Student: The target is an MD-2-related lipid-recognition domain-containing protein from Drosophilinae: MWLQLGLWMLLNEATHARLLKFTNVKCLELPTNGGFCRYDYCRLKVVRRNHVELSLKVTLLELPVTNLTTRLQCFQRRDGYRPFLYNILFDFCKLMGARKYQLSFERFVFDTIRQHSNFNHTCPWTENYMMVDKFALDINKMNMPVPPGVYRLDFTFYAYGIARSLTQVYFEKLD

The starting nanobody, numbered sequentially along its chain, is: QVQLQESGGGLVQAGGSLRLSCAASGNPYALFLVGWYRQAPGKEREFVAAIMGDTITDYADSVKGRFTISRDNAKNTVYLQMNSLKPEDTAVYYCASNNGQYWGQGTQVTVSS

Backbone model:
């Protein structure tokens, strides 16, 4: 009995390996939005233990969109969320359309999202929405290049040089 | 705070080889995405090669087939193997991390004819 409990604990420790999952999401229309866009929904769904799906949809109220840039900033939780490694401003239109887009952290992030989104074409953006549907983190497909811990990624979207929206995605990485 | 340090530059004859190293201190994850850039006197800095993760690489057309980028995670170091060197490869070579957020000081490569 005691040896079986010890073995079970050792087997669980050995099999409790790597994990990458969403823990929270916040979607904010910024004060300077000016009616450019709105979030229709922004949520996490716990499908099963350690499997959390992100779904969000943004309606675009001014079309077509020909100018989109994004700031992608990473924070690590310590005694608060502190800037960590990544603070990147990039042209979203160029990222979506380029077969020759340079290797980059934003390319790494969006390559894993692409199959769960309508991020499959460049500008002019003529669809009246931008959407991510049922996207779950999978450490085997997307091994985030950060140490184990609790993190936040901030996606600030700028259209025509004006900050419109902020999506904050929280996630946990374990060994 | 990430600090990058290049090494391995020097003088070499045309057709020769050099291996540059880029080592990081402060944060071991700073080398997930590393690019090599070079700048010859009077010219703009140009892209040479990049590595993301263990195996995803990209190269400038002018160096494809001659240069190879790689990493050693145990040593927290990225390498640029430069073969079949030409005088036009003469430049200061820089490594950069995280889309150019962190830069090394540069190492001189001189290829004599």
């Amino acid at each position: 009995m005691w040896l079986q409990l010890g073995l079970w604990m050792l087997l669980n420790e050995a099999t409790h390996a790597r994990l990458l999952k969403f823990t929270n999401v916040k979607c904010l229309e910024l004060p300077t939005n000016g009616g450019f866009c709105r979030y229709d929904y922004c949520r996490l769904k716990v499908v099963r233990r350690n499997h959390v799906e992100l779904s969000l949809k943004v309606t675009l109220l001014e079309l077509p969109v020909t100018n989109l840039t994004t700031r992608l900033q990473c924070f690590q939780r310590r005694d608060g969320y502190r800037p960590f490694l990544y603070n990147i401003l990039f042209d979203f239109c160029k990222l979506m359309g380029a077969r020759k887009y340079q290797l980059s952290f934003e390319r790494f992030v969006f390559d894993t999202i692409r199959q769960h989104s309508n991020f499959n074409h460049t500008c002019p953006w003529t669809e009246n929405y931008m959407m991510v549907d049922k996207f779950a983190l999978d450490i085997n497909k997307m091994n985030m290049p950060v140490p184990p811990g609790v993190y936040r990624l901030d996606f600030t979207f700028y259209a025509y040089g004006i900050a419109r929206s902020l999506t904050q995605v929280y996630f946990e990485k374990l060994d | 705070q990430v600090q990058l340090q290049e090494s391995g530059g020097g003088l070499v004859q045309a057709g020769g080889s050099l291996r540059l190293s880029c080592a990081a201190s402060g944060n071991p994850y700073a080398l997930f995405l590393v690019g090599w850039y070079r700048q010859a006197p009077g010219k703009e800095r140009e892209f040479v090669a990049a590595i993301m993760g263990d195996t995803i690489t990209d190269y400038a057309d002018s160096v494809k087939g001659r240069f190879t980028i790689s990493r050693d995670n145990a040593k927290n170091t990225v390498y640029l193997q430069m073969n079949s060197l030409k005088p036009e490869d003469t430049a200061v070579y820089y490594c950069a991390s995280n889309n150019g957020q962190y830069w090394g000081q540069g190492t001189q490569v001189t290829v004599s004819s």

How does it sit?

Tutor: All structures and binding outcomes here are computed, not measured. CDR1 lies across target L85, L103, S104, F108 and P145–P147. CDR2 gathers around target L103, while CDR3 hydrogen-bonds to the target's L85 backbone and E106.

Student: What does N27S+Y29E+T57D do?

Tutor: Binder N27 touches target L85, Y29 covers target P145–P147, and T57 grazes target L103. The design is expected to be a weaker binder, with no reliable placement. Glutamate probably suits that nonpolar patch poorly, though any of the mutations could contribute.

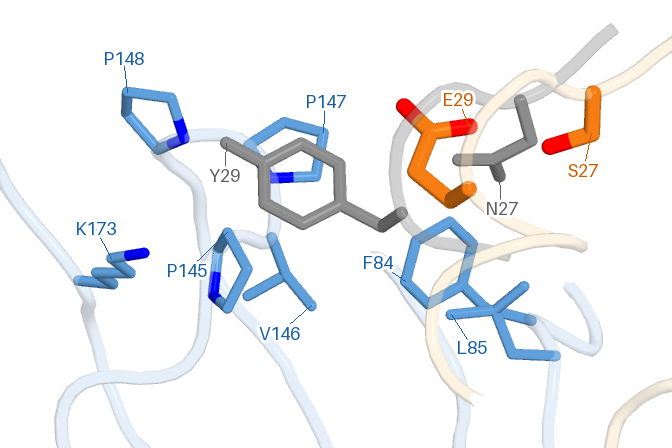
Y29E and N27S near target L85 and P145–P147, with old side chains gray, new ones orange and target residues blue. Throughout, dashed lines are the polar contacts of just the one model drawn; some don't hold up in repeat predictions, and the text doesn't count them.

Student: And N98G?

Tutor: N98 hydrogen-bonds to the target's L85 backbone and leans on its Y86. Weaker binding is expected, and the pose is uncertain. Glycine leaves no side chain for Y86 and may loosen CDR3.

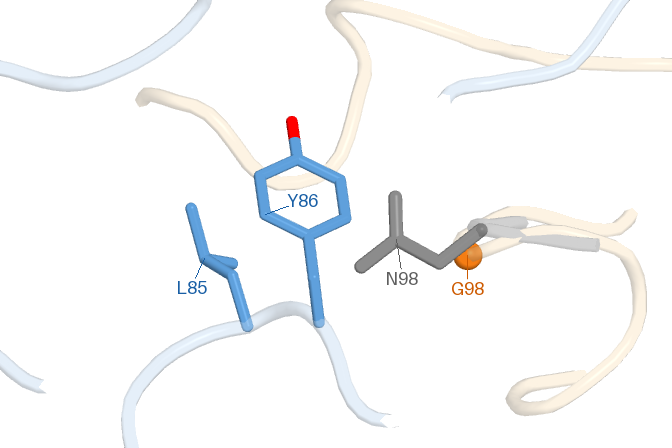
N98G beside target L85 and Y86.

Student: What about N27Q?

Tutor: N27 reaches only target L85. This design is expected to be a stronger binder and becomes the parent sequence. The longer glutamine also reaches target F84, and binder Y102 gains a hydrogen bond to the L85 backbone; both plausibly help.

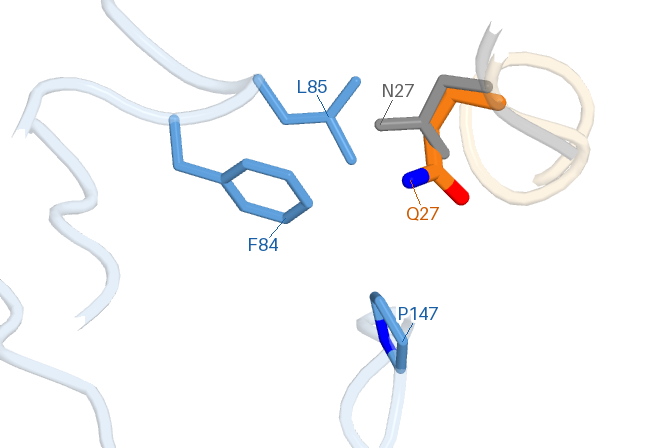
N27Q beside target F84, L85 and P147.

Student: How does F32W+N98A+G100N compare?

Tutor: F32 contacts target F108 and P145, N98 meets target L85 and Y86, and G100 has no steady partner. We expect a stronger binder, so all three mutations carry forward. W32 keeps the same neighbors, A98 retains Y86, and N100 stays unengaged, while the bonds from positions 98 and 102 to L85 disappear. Tryptophan's broader ring may cover the nonpolar surface better, but its contribution isn't isolated.

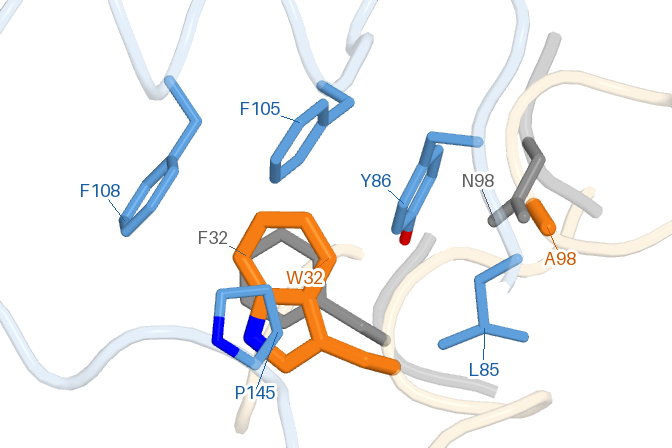
F32W and N98A near target Y86, F108 and P145.

Student: What happens with Q27N+Y29F+M52I?

Tutor: Q27 touches target F84, L85 and P147, Y29 covers target P145–P147, and M52 meets target L103. A far weaker binder is expected. F29 keeps its patch and I52 adds target F108, but N27 scarcely reaches the surface and binder Q101 loses a bond to the target's N87 backbone. Those losses may outweigh the gains.

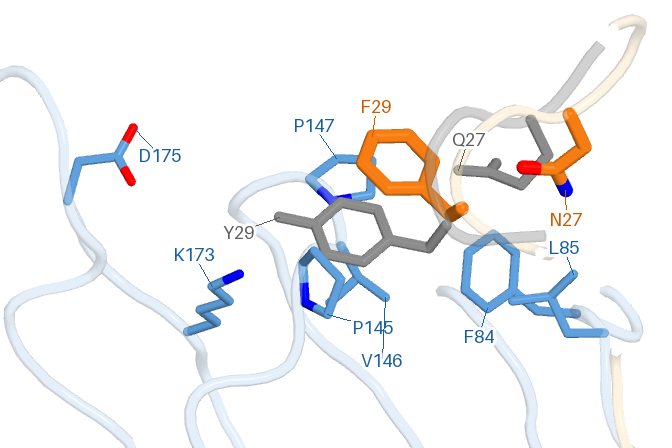
Y29F and Q27N near target F84, L85 and P145–P147.

Student: And A50W+N99R?

Tutor: A50 brushes target L103. N99 nestles against target I88 and S104, hydrogen-bonding to E106 and the F105 backbone. The pair is expected to bind far more weakly, and no dependable pose emerges. Arginine could in principle pair with E106, but either bulky replacement may crowd the interface.

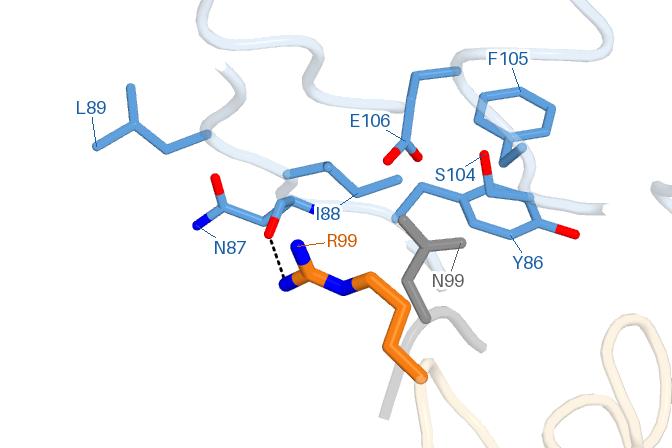
N99R near target I88, S104, F105 and E106.

Student: What about N99D?

Tutor: It replaces that same asparagine, bonded to target F105 and E106. Binding is expected to be about unchanged, and the parent sequence stays. Aspartate keeps the backbone bond and adds contact with F105, but puts negative charge near E106. Its similar shape may make that tolerable.

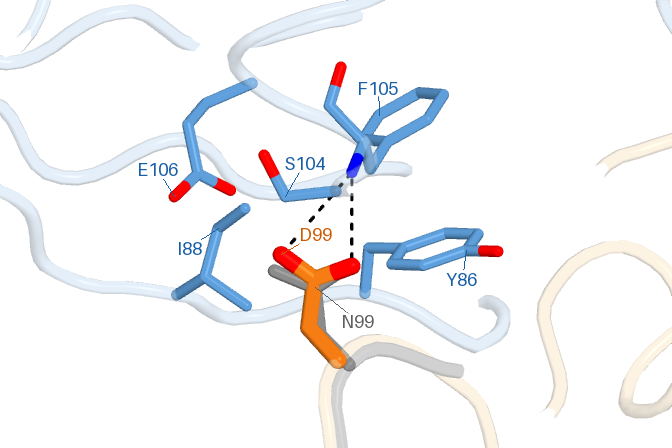
N99D beside target I88, F105 and E106.

Student: And W32F+N99G?

Tutor: W32 rests against target F108 and P145, while N99 bonds to target F105 and E106. This should be a far weaker binder, the prediction says. F32 loses F108 and G99 loses the hydrogen bonds. New contacts from binder Y37 and F47 to target Q102 apparently cannot compensate.

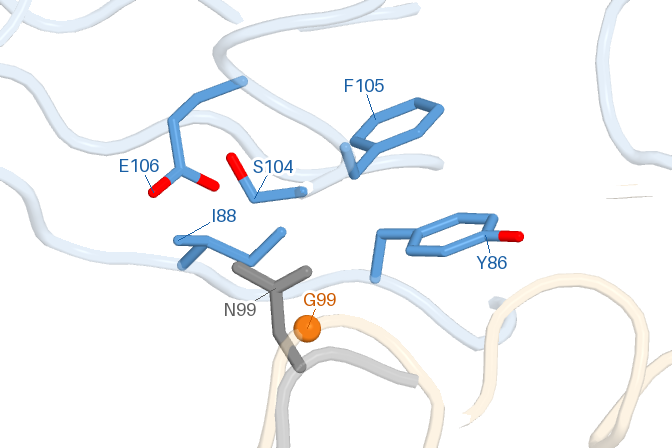
N99G near target I88, F105 and E106.

Student: How does Q27F+Y29M fare?

Tutor: Q27 spans target F84, L85 and P147, and Y29 lies along target P145–P147. The expectation is a weaker binder. F27 keeps only F84; M29 spreads to target F84, L85 and M144 but loses P147. With neither touching that proline, greater hydrophobicity may not make up for the altered fit.

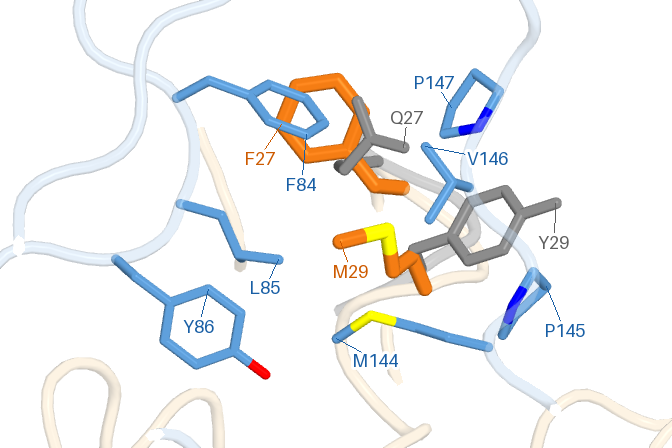
Y29M and Q27F near target F84, L85 and M144–P147.

Student: What about W32F+A50T+I56V?

Tutor: W32 meets target F108 and P145; I56 touches target L103, which A50 only skims. This design is expected to bind more weakly. The partners stay the same, with T50 closer against L103, so the contacts explain little. Smaller side chains at 32 and 56 might bury less surface.

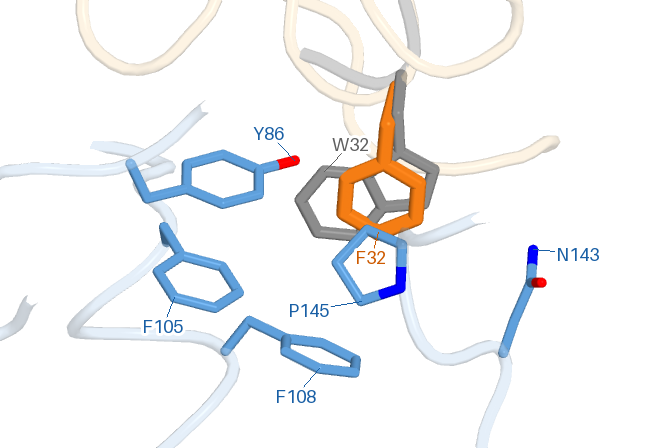
W32F near target F105, F108 and P145.

Student: And Y29F+W32F+M52L?

Tutor: Y29 covers target P145–P147, W32 target F108 and P145, and M52 target L103. Far weaker binding is expected. Yet F29 trades P145 for target F84 and L85, F32 adds target F105 and M144, and L52 adds F108. These contacts don't explain the drop: touching more residues need not mean fitting better.

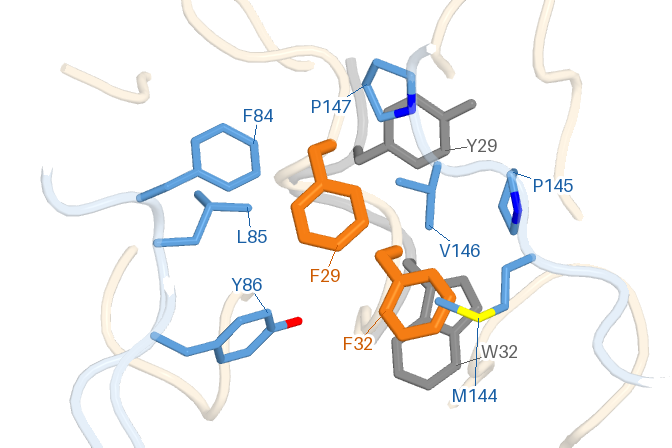
Y29F and W32F near target F84, L85 and M144–P147.

Student: What does M52I+T57I do?

Tutor: M52 sits against target L103, with T57 at that leucine's edge. It is expected to give a weaker binder. I52 adds target F108 and I57 remains peripheral, while binder L33 shifts from L103 to target F105. Branched isoleucine may fit position 52 less comfortably than flexible methionine, though it isn't tested alone.

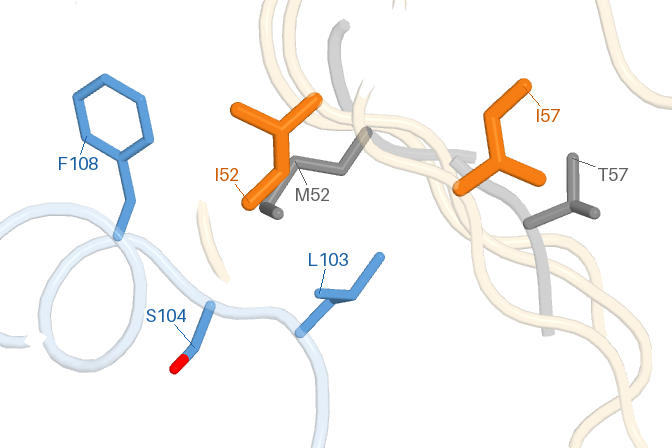
M52I and T57I near target L103, S104 and F108.

Student: And Y29L+Y102S?

Tutor: Y29 lies over target P145–P147, and Y102 lightly touches target L85. A far weaker binder is expected, without a trustworthy pose. Aromatic rings stack well against prolines, so leucine may be a poor substitute, but losing Y102 could matter too.

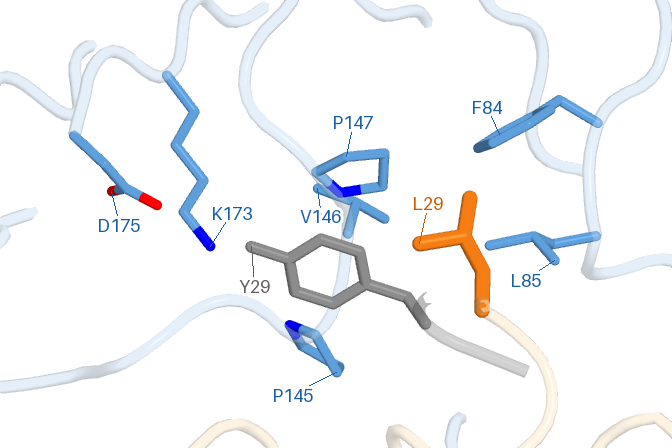
Y29L near target F84, L85 and P145–P147.

Student: What about L33Q+I56M?

Tutor: L33 contacts target L103 and S104, and I56 also meets L103. The design is expected to be a stronger binder and becomes the parent sequence. Q33 hydrogen-bonds to target Y86, and M56 reaches target Y101. Binder Y29 gains target F84 and L85, and W32 gains target M144, although Q27 and N99 shed some contact. A polar partner for Y86 and a longer reach at 56 may both help.

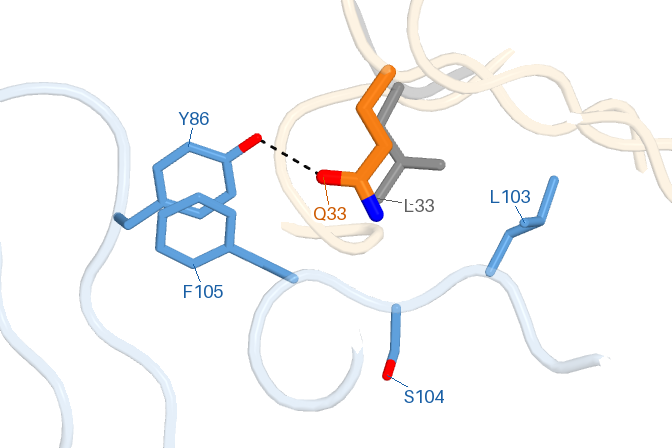
L33Q near target Y86, L103 and S104.

Student: And Y29D+T57W?

Tutor: Y29 now spans target F84, L85 and P145–P147, while T57 skirts target Y101 and L103. We expect a far weaker binder. D29 keeps only P147, W57 hardly engages, and binder Y102 loses L85. A short, charged side chain probably leaves that nonpolar patch poorly covered.

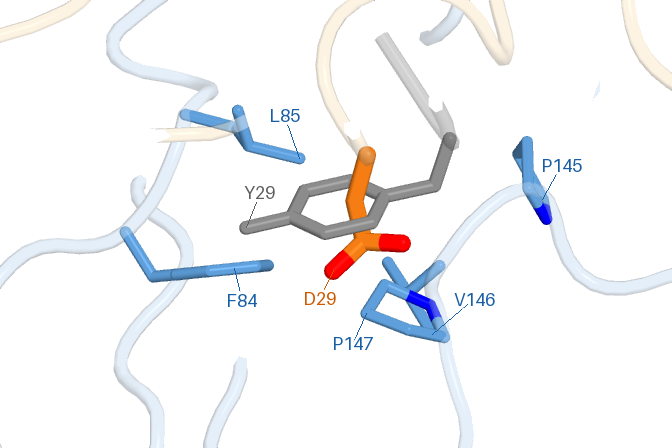
Y29D near target F84, L85 and P145–P147.

Student: Which design is best overall?

Tutor: The one carrying N27Q+F32W+L33Q+I56M+N98A+G100N, expected to be a far stronger binder than the start: QVQLQESGGGLVQAGGSLRLSCAASGQPYALWQVGWYRQAPGKEREFVAAIMGDTMTDYADSVKGRFTISRDNAKNTVYLQMNSLKPEDTAVYYCASANNQYWGQGTQVTVSS

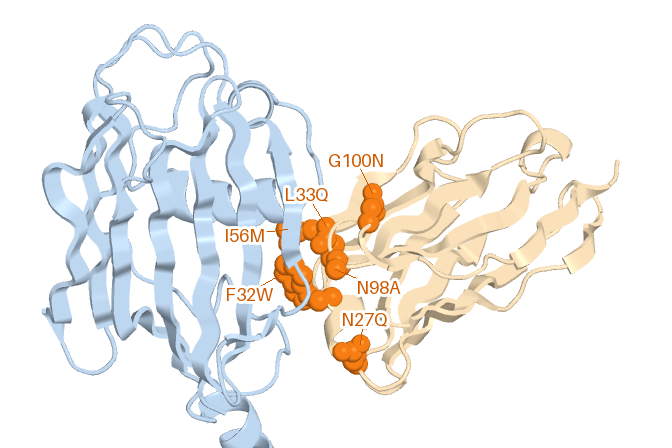
The final complex, target pale blue and binder pale orange, with side chains that differ from the start as orange spheres.

Student: So what does this target want?

Tutor: The predictions favor large aromatics on its nonpolar surface: binder Y29 over target F84, L85 and P145–P147, and W32 against target F105, F108, M144 and P145. Around target Y101 and L103, they favor flexible methionines at binder positions 52 and 56, beside a small A50.

They also favor well-placed polar groups: binder Q33 bonding to target Y86, Q101 and Y102 to the backbone of target L85–N87, and N99 to target F105 and E106, with aspartate tolerated at 99. Glutamine beats asparagine at 27, and alanine suffices at 98.

They disfavor glycine at 98 and designs that replace Y29, especially with aspartate, shrink W32, branch position 52, or put glycine or arginine at 99. Most of those mutations come in combinations, so their individual costs remain uncertain.